# Fitting a nanobody to the helical face of a DUF1987 protein

How do you grip a surface that is greasy and charged at once? Our target, a DUF1987 domain-containing protein from a Bacteroidales bacterium, presents helices where leucine, isoleucine and methionine lie among lysines, aspartates and amides. A binder has to cover the hydrocarbon while leaving each polar group a partner or access to water. All structures and outcomes here are computed predictions, with nothing measured in an assay.

Here is the target: MNNLFVDATSITPRVEFSKHENIFRIEGKSLPEDVKNFYLPLIQWFDQYKLDPNPTTNLFIDLEYFNTSSSKMILIILNKIRDIQKNGYQVLVIWSYPPHDVEIEESGEEFAELLNIPFQFISKS

And here is the starting nanobody: QVQLVESGGGLVQAGGSLRLSCTASGYISDFDVMAWYRQAPGKERELVAAIYSNGITTYADSVKGRFTISRDNTKNTVSLQMDSLKPEDTAVYYCNAATFDDDIIDVIDFWGQGTQVTVSS

Co-folded model of the target and the binder:
């Protein structure tokens, strides 16, 4: 399964998905001009990955900011993580947020409640 | 009902060229992405190339510089020009087309039945 690498820009996050290295990271800011085209490859990558996932999948989300359209796409990705768990594999979402940003932290808590999958919350210093 | 039909496969000697074509028919006419995947015997299906509605293209490292993906939105057709073919390119090639479905809040996709490409040494 091919790796997915996307370099960060001022409005789009860095993405690193590698089944072989067991790395699943989205980090930076998410304000893409075309949210569907940016996130479609990420969603399709997980749709393929979930058919034969690693025994443990730790998804690292480290977003300084994301808009409402990105939030919908993040939820779609997190649903793929829930599908992996439902098939008997271990999953963890590692949700990092700026220490003073109540909205980013609360968004992660809302996703965790909605999806009922394990989250670990990390306040960045 | 959406149907994807591939054509253009066949047998070719190493160093040769083939052009694959895939036409989508049905109620969807504006896919967010059209792509080519391939599967060799005993291996997993892999992405070869994709072309997005905004014109951005992506390629597997193993085919960069040799393959070119293009699409004709008026005919709902995606093509893959395959140059400098190698025996390791031998596979069944599948057309894939995908779009966001706002009703289910997810991606839906469709697959062709595949076309065989065989590259002899």
């Amino acid at each position: 399964m091919n790796n997915l690498f996307v370099d960060a820009t001022s409005i789009t996050p860095r993405v690193e998905f590698s089944k072989h290295e067991n790395i699943f990271r989205i980090e930076g800011k998410s304000l893409p001009e075309d949210v569907k085209n940016f996130y479609l490859p990420l969603i399709q990558w997980f749709d393929q990955y979930k058919l034969d996932p690693n025994p443990t999948t730790n998804l690292f989300i480290d977003l300084e900011y994301f808009n409402t359209s990105s939030s919908k796409m993040i939820l779609i990705i997190l649903n793929k993580i829930r599908d992996i768990q439902k098939n008997g594999y271990q999953v963890l979402v590692i949700w990092s947020y700026p220490p003073h940003d109540v909205e980013i932290e609360e968004s992660g808590e809302e996703f965790a409640e909605l999806l009922n999958i394990p989250f670990q919350f990390i306040s960045k210093s | 009902q959406v149907q994807l039909v591939e054509s253009g496969g066949g047998l070719v000697q190493a160093g040769g060229s083939l052009r694959l074509s895939c036409t989508a028919s049905g109620y969807i006419s504006d896919f967010d992405v059209m792509a080519w995947y391939r599967q060799a015997p005993g291996k997993e299906r892999e992405l070869v190339a994709a072309i997005y509605s905004n014109g951005i293209t992506t390629y597997a490292d193993s085919v960069k510089g040799r393959f070119t993906i293009s699409r004709d939105n008026t005919k709902n057709t995606v093509s893959l020009q395959m140059d400098s073919l190698k025996p390791e390119d031998t596979a069944v090639y599948y057309c894939n087309a995908a779009t966001f479905d706002d009703d289910i809040i997810d991606v839906i996709d469709f697959w062709g039945q595949g076309t065989q490409v065989t590259v002899s040494s």

I number both chains sequentially, without an antibody scheme. At the start, the binder's CDR3 loop sets Phe100 against target Lys36, Met73 and Ile76, and Val107 against target Leu40 and Ile43. CDR2 meets target Asn37 and Pro41. Each variant is made from, and compared with, the best design so far, which I call the working design.

## 1. Asp106Ser

My guess is that Asp106Ser weakens binding greatly. In CDR3, Asp106 forms a salt bridge with target Lys80, although it also lies near the like charge of target Asp47. Serine removes attraction and repulsion together, and the binder can no longer be placed reliably. The bridge seems to matter more, and aspartate stays.

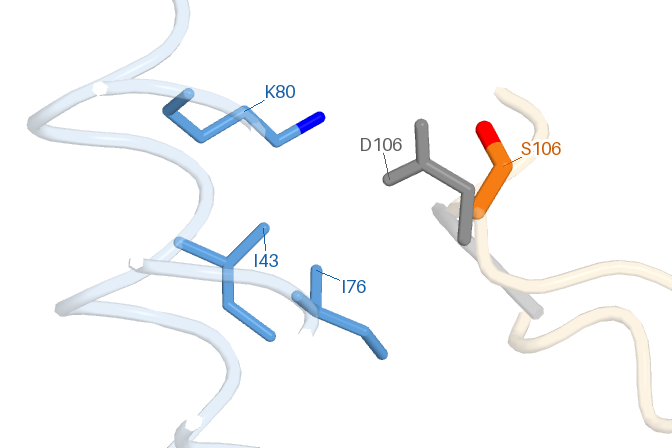
Asp106Ser laid onto the earlier pose, with the old side chain gray, the new one orange, and target Ile43, Ile76 and Lys80 blue. Throughout, dashed lines are the polar contacts of just the one model drawn; the text follows the consensus of the predictions, so the two can differ.

## 2. Val33His

Val33His likely disfavors complex formation. This CDR1 valine only grazes target Gln44, and with histidine the binder's position becomes uncertain. Perhaps a larger, polar ring has too little room here. We stay with valine.

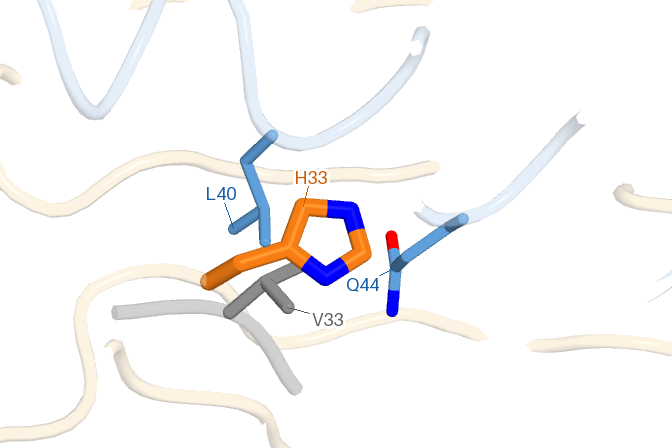
Val33His beside target Leu40 and Gln44.

## 3. Phe100Arg

With Phe100Arg, the binder is expected to bind much less tightly. The CDR3 ring lies against target Lys36, Met73 and Ile76, whereas arginine yields no dependable arrangement. A positive charge presumably fits poorly between nonpolar side chains and a lysine, so we keep the ring.

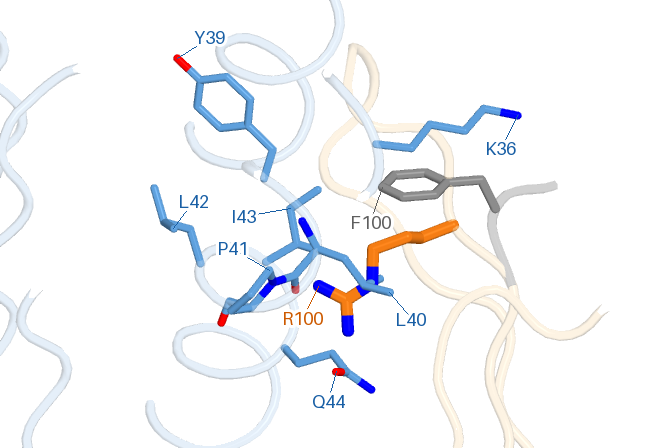
Phe100Arg laid onto the earlier pose, near target Lys36, Leu40 and Ile43.

## 4. Tyr52Phe

Predicted binding after Tyr52Phe is worse than that of the working design. Only a hydroxyl disappears, yet the binder shifts, and this CDR2 ring leaves target Pro41 for Lys36 and Asn37. New contacts form elsewhere, but binder Arg45 loses its backbone hydrogen bond to target Gln48. I infer that the hydroxyl helps seat the binder. Tyrosine stays.

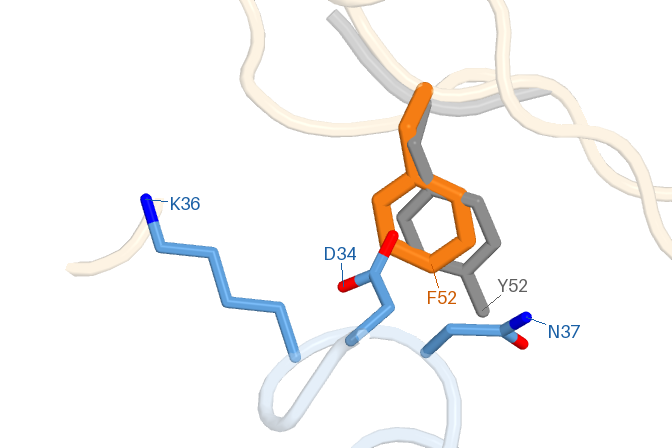
Tyr52Phe, with the old binder laid onto the new pose, near target Asp34, Lys36 and Asn37.

## 5. Ser53Asp + Asp102Glu

My guess is that Ser53Asp + Asp102Glu weakens binding. In CDR2, the new aspartate hydrogen-bonds to target Asn37, which serine only brushes, but it brings negative charge close to target Asp34. In CDR3, the longer glutamate drops the salt bridge to target Lys72. Either cost could be responsible, and we take neither mutation.

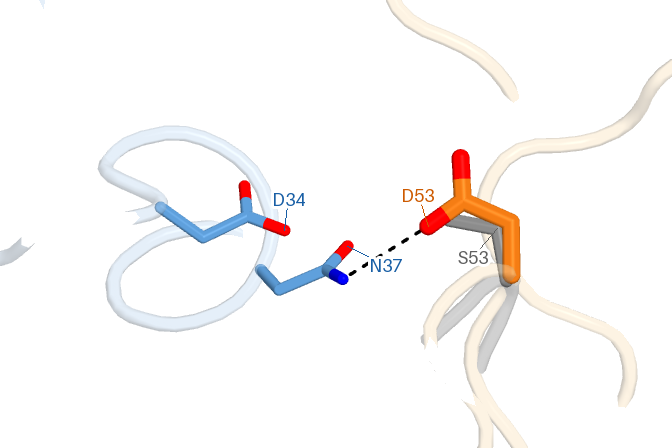
Ser53Asp beside target Asp34 and Asn37.

## 6. Ile104Leu

Ile104Leu likely favors complex formation, and strongly. This CDR3 isoleucine has no lasting contact, and leucine just skims target Lys36 and Ile76. Framework Glu44 gains a hydrogen bond to the backbone of target Met1, while binder Asp102 and Ile105 lose their contacts with target Lys72. Moving the branch away from the backbone may let the loop settle differently, but the contacts do not explain so large a gain.

This becomes the working design. In it, binder Phe100 also reaches target Leu40 and Ile43.

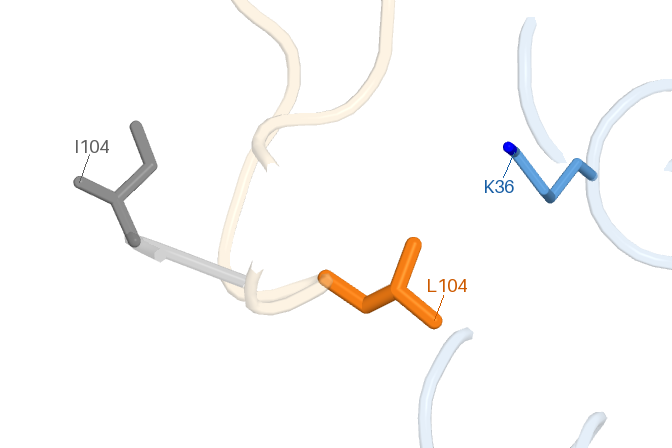
Ile104Leu, with the old binder laid onto the new pose, beside target Lys36.

## 7. Phe100Leu + Val107Phe

With Phe100Leu + Val107Phe, we expect much looser binding. Both original CDR3 residues rest on target Leu40 and Ile43, and the variant has no trustworthy placement. Notice that both replacements are still hydrophobic, so shape probably matters too. We cannot tell which mutation does the harm, and we discard both.

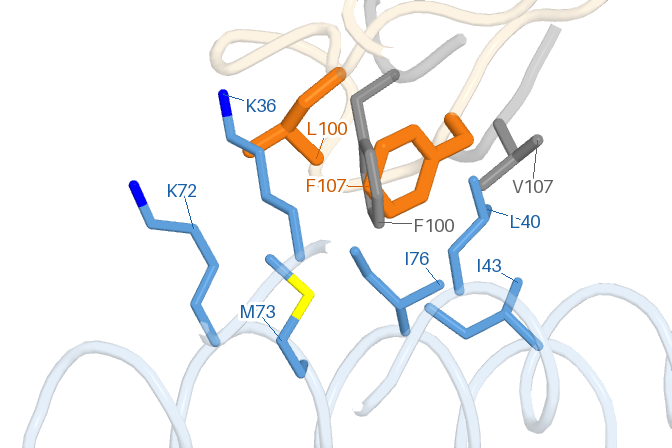
Phe100Leu + Val107Phe among target Lys36, Leu40, Ile43, Met73 and Ile76.

## 8. Tyr52Met

After Tyr52Met, predicted binding falls far below that of the working design. The CDR2 tyrosine now spans target Asn37, Leu40 and Pro41. Methionine retains only Leu40, and neighboring binder Asn54 comes away from target Asn37. A flexible chain apparently cannot replace the broad ring, so tyrosine remains.

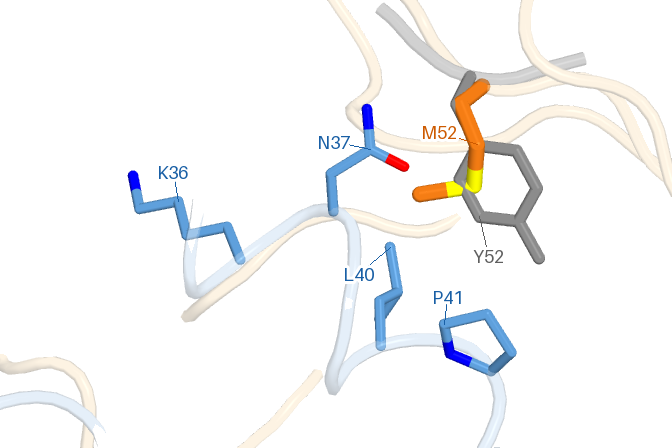
Tyr52Met near target Lys36, Asn37, Leu40 and Pro41.

## 9. Asn54Gly + Val107Thr

I expect Asn54Gly + Val107Thr to weaken binding severely. Glycine removes the CDR2 side chain that leans on target Asn37. Threonine keeps roughly valine's shape but brings a hydroxyl to the CDR3 position facing target Leu40 and Ile43. No convincing complex emerges, and either change could be the reason. We leave both behind.

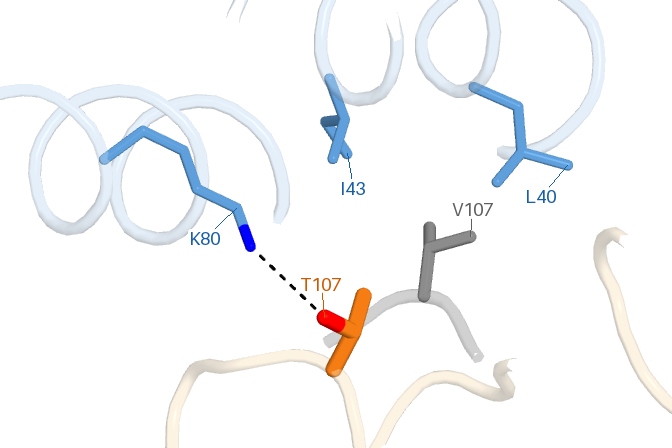
Val107Thr near target Leu40, Ile43 and Lys80.

## 10. Ile105Leu

Ile105Leu likely disfavors complex formation by a wide margin. Either isomer at this CDR3 position makes only glancing contact with target Ile76. Framework Glu44 loses its hydrogen bond to the backbone of target Met1, but the local contacts leave the drop unexplained. The same swap thus has opposite effects at adjacent positions, and here we keep isoleucine.

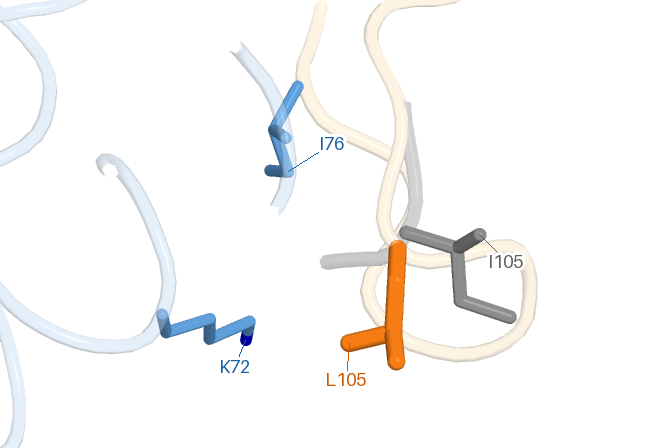
Ile105Leu beside target Lys72 and Ile76.

## 11. Ser53Ile + Phe100Glu

With Ser53Ile + Phe100Glu, the binder is expected to hold far less tightly. In CDR2, Ser53 now hydrogen-bonds to target Asn37, which an isoleucine side chain cannot do. In CDR3, glutamate offers a charge where the ring covers target Leu40, Ile43, Met73 and Ile76. The variant has no well-defined position, so we cannot separate these costs. Neither mutation is kept.

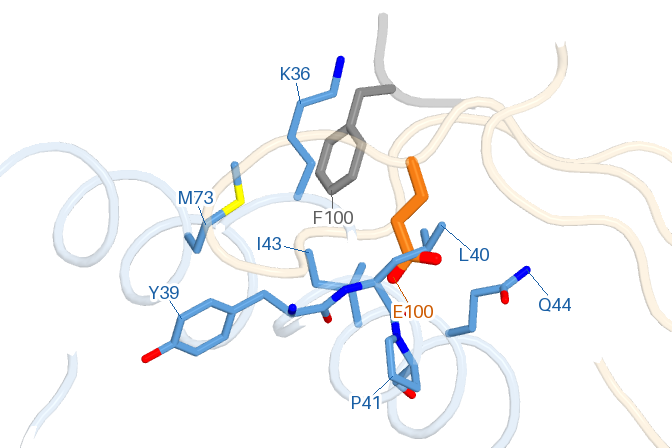
Phe100Glu laid onto the earlier pose, near target Lys36, Leu40, Ile43 and Met73.

## 12. Ser53Ile + Asn96Leu

Computed binding after Ser53Ile + Asn96Leu is much worse than that of the working design. Binder position 53 loses its hydrogen bond to target Asn37, and CDR3 position 96 trades its hydrogen bond to target Gln44 for a faint touch. CDR2 packing also thins. Framework Tyr37 picks up target Gln44, and binder Ile105 gains packing, but these apparently cannot compensate. We drop the pair.

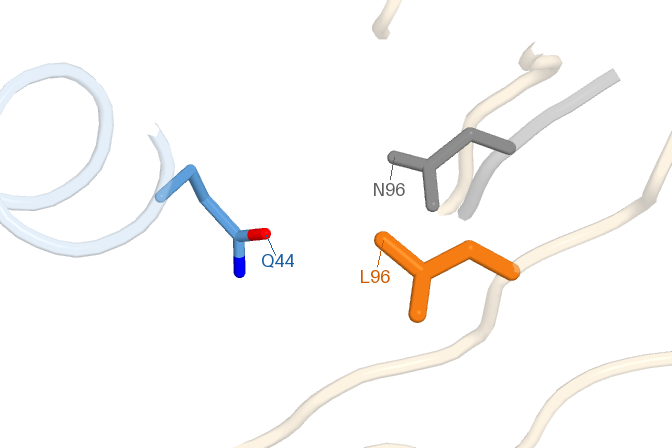
Asn96Leu beside target Gln44.

## 13. Asn96Thr

My guess is that Asn96Thr weakens binding sharply. This time the CDR3 partner of target Gln44 changes alone, and the complex becomes uncertain. Threonine is polar, but shorter and branched, which suggests that the hydrogen bond needs the amide's reach and geometry. Asparagine stays.

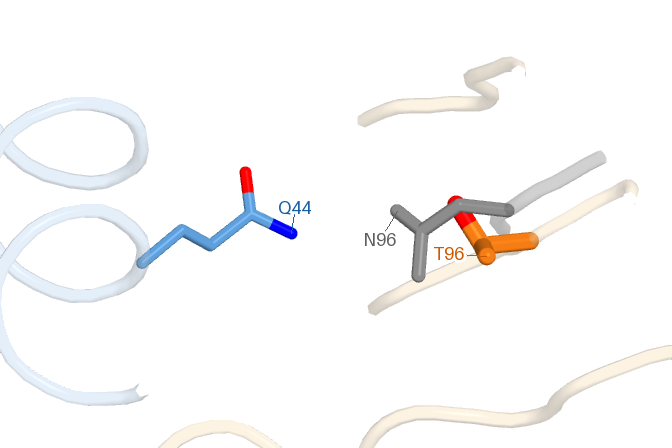
Asn96Thr beside target Gln44.

## 14. Asp106Gln

Asp106Gln likely disfavors complex formation heavily. Glutamine can hydrogen-bond, but it cannot reproduce the CDR3 salt bridge to target Lys80, and again no reliable placement emerges. With serine and glutamine both faring badly, I infer that the charge is worth having even near target Asp47. We retain aspartate.

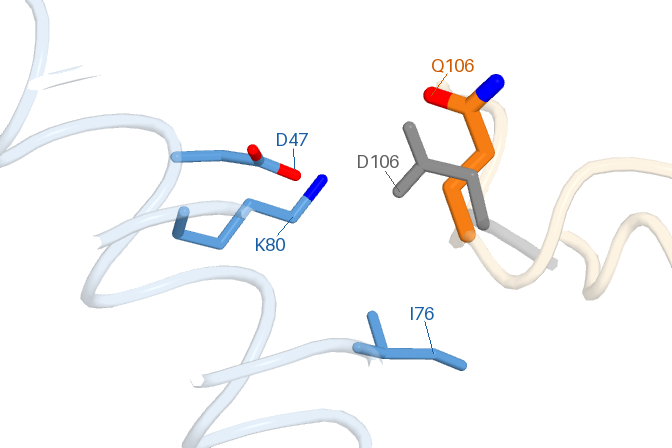
Asp106Gln laid onto the earlier pose, near target Asp47, Ile76 and Lys80.

## 15. Ile56Arg

With Ile56Arg, the binder is expected to bind more tightly. This CDR2 isoleucine has no consistent partner, while arginine hydrogen-bonds to both the backbone and the side chain of target Asn37. Its length and its donor groups plausibly put an idle position to use. This variant becomes the working design.

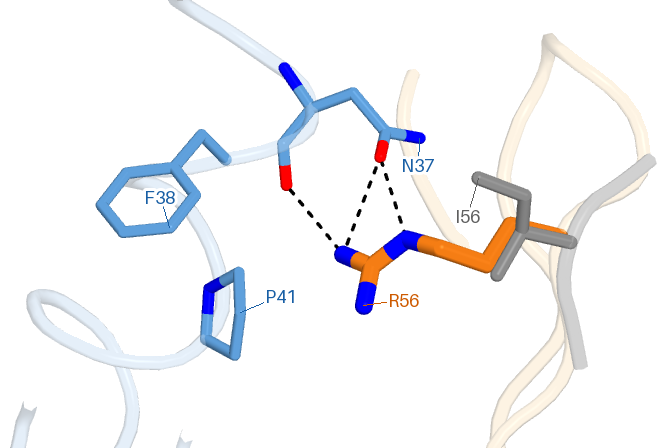
Ile56Arg near target Asn37, Phe38 and Pro41.

## 16. Val33Gly + Asp109Asn

Predicted binding after Val33Gly + Asp109Asn is better than that of the working design. In CDR1, valine by now rests on target Leu40, which glycine hardly reaches. In CDR3, aspartate only grazes target Gln44, whereas asparagine hydrogen-bonds to both Gln44 and Asp47. Replacing an acid with a neutral donor beside a target acid makes chemical sense, but neither mutation is tested alone. We carry both forward.

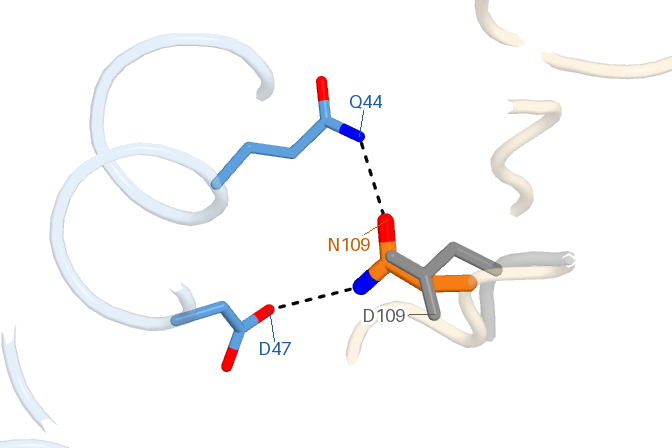
Asp109Asn beside target Gln44 and Asp47.

## 17. Phe100Glu + Leu104Tyr

I expect Phe100Glu + Leu104Tyr to weaken binding greatly. In CDR3, glutamate forms a salt bridge with target Lys36 but gives up Leu40, Ile43, Met73 and Ile76. Tyrosine loses the packing that Leu104 now makes on target Met73. Hydrogen bonds to target Asn37 also rearrange across CDR2. The new bridge seems a poor exchange for so much nonpolar contact, and we keep neither mutation.

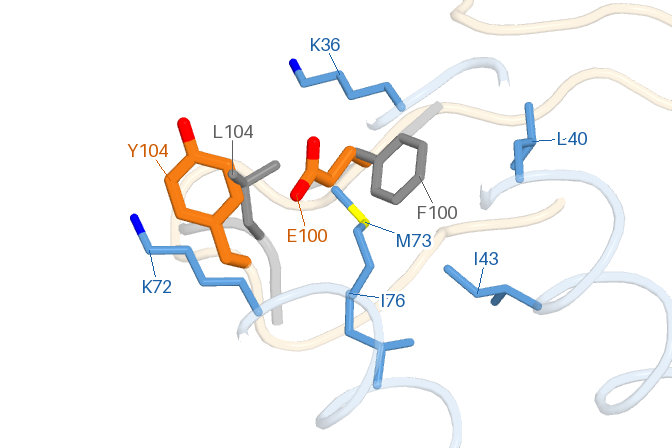
Phe100Glu + Leu104Tyr among target Lys36, Leu40, Ile43, Met73 and Ile76.

## What this target wants

The best design is variant 16, which carries Val33Gly + Ile56Arg + Ile104Leu + Asp109Asn. It is predicted to bind far better than the starting nanobody, through a confidently modelled interface.

Here is its sequence: QVQLVESGGGLVQAGGSLRLSCTASGYISDFDGMAWYRQAPGKERELVAAIYSNGRTTYADSVKGRFTISRDNTKNTVSLQMDSLKPEDTAVYYCNAATFDDDLIDVINFWGQGTQVTVSS

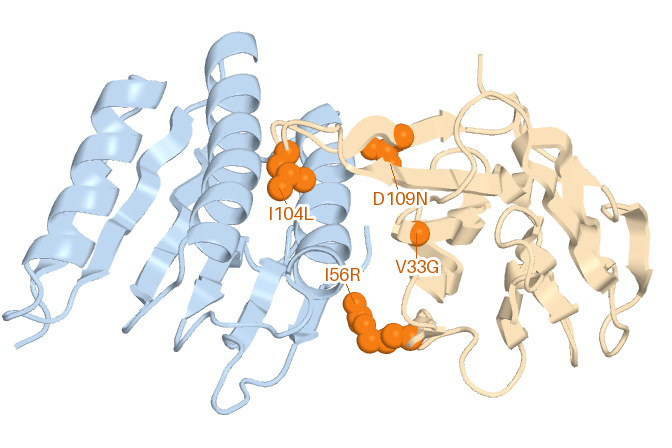
The final complex, with the target pale blue, the binder pale orange, and side chains that differ from the start as orange spheres.

The predictions favor a closely fitted hydrophobic center built from CDR3. Aromatic Phe100 covers target Lys36, Leu40, Ile43, Met73 and Ile76, compact Val107 shares target Leu40 and Ile43, and Leu104 meets target Met73. Branching appears to matter, with leucine preferred at binder position 104 and isoleucine at 105. In CDR2, Tyr52 does best with both ring and hydroxyl, lying over target Leu40 and Pro41.

Around that center, they favor matched polar partners. Binder Asp106 supplies an acid for target Lys80, and Asn96 an amide for target Gln44. Binder Arg56 adds a long donor that joins Asn54 at target Asn37. A neutral amide at binder position 109, facing target Gln44 and Asp47, is favored in combination with glycine at binder position 33.

They argue against charge at binder position 100, neutral replacements at 106, histidine at 33 and loss of the amide at 96. More tentatively, since these mutations come in pairs, avoid bulk or polarity at binder position 107 and an added acid beside target Asp34.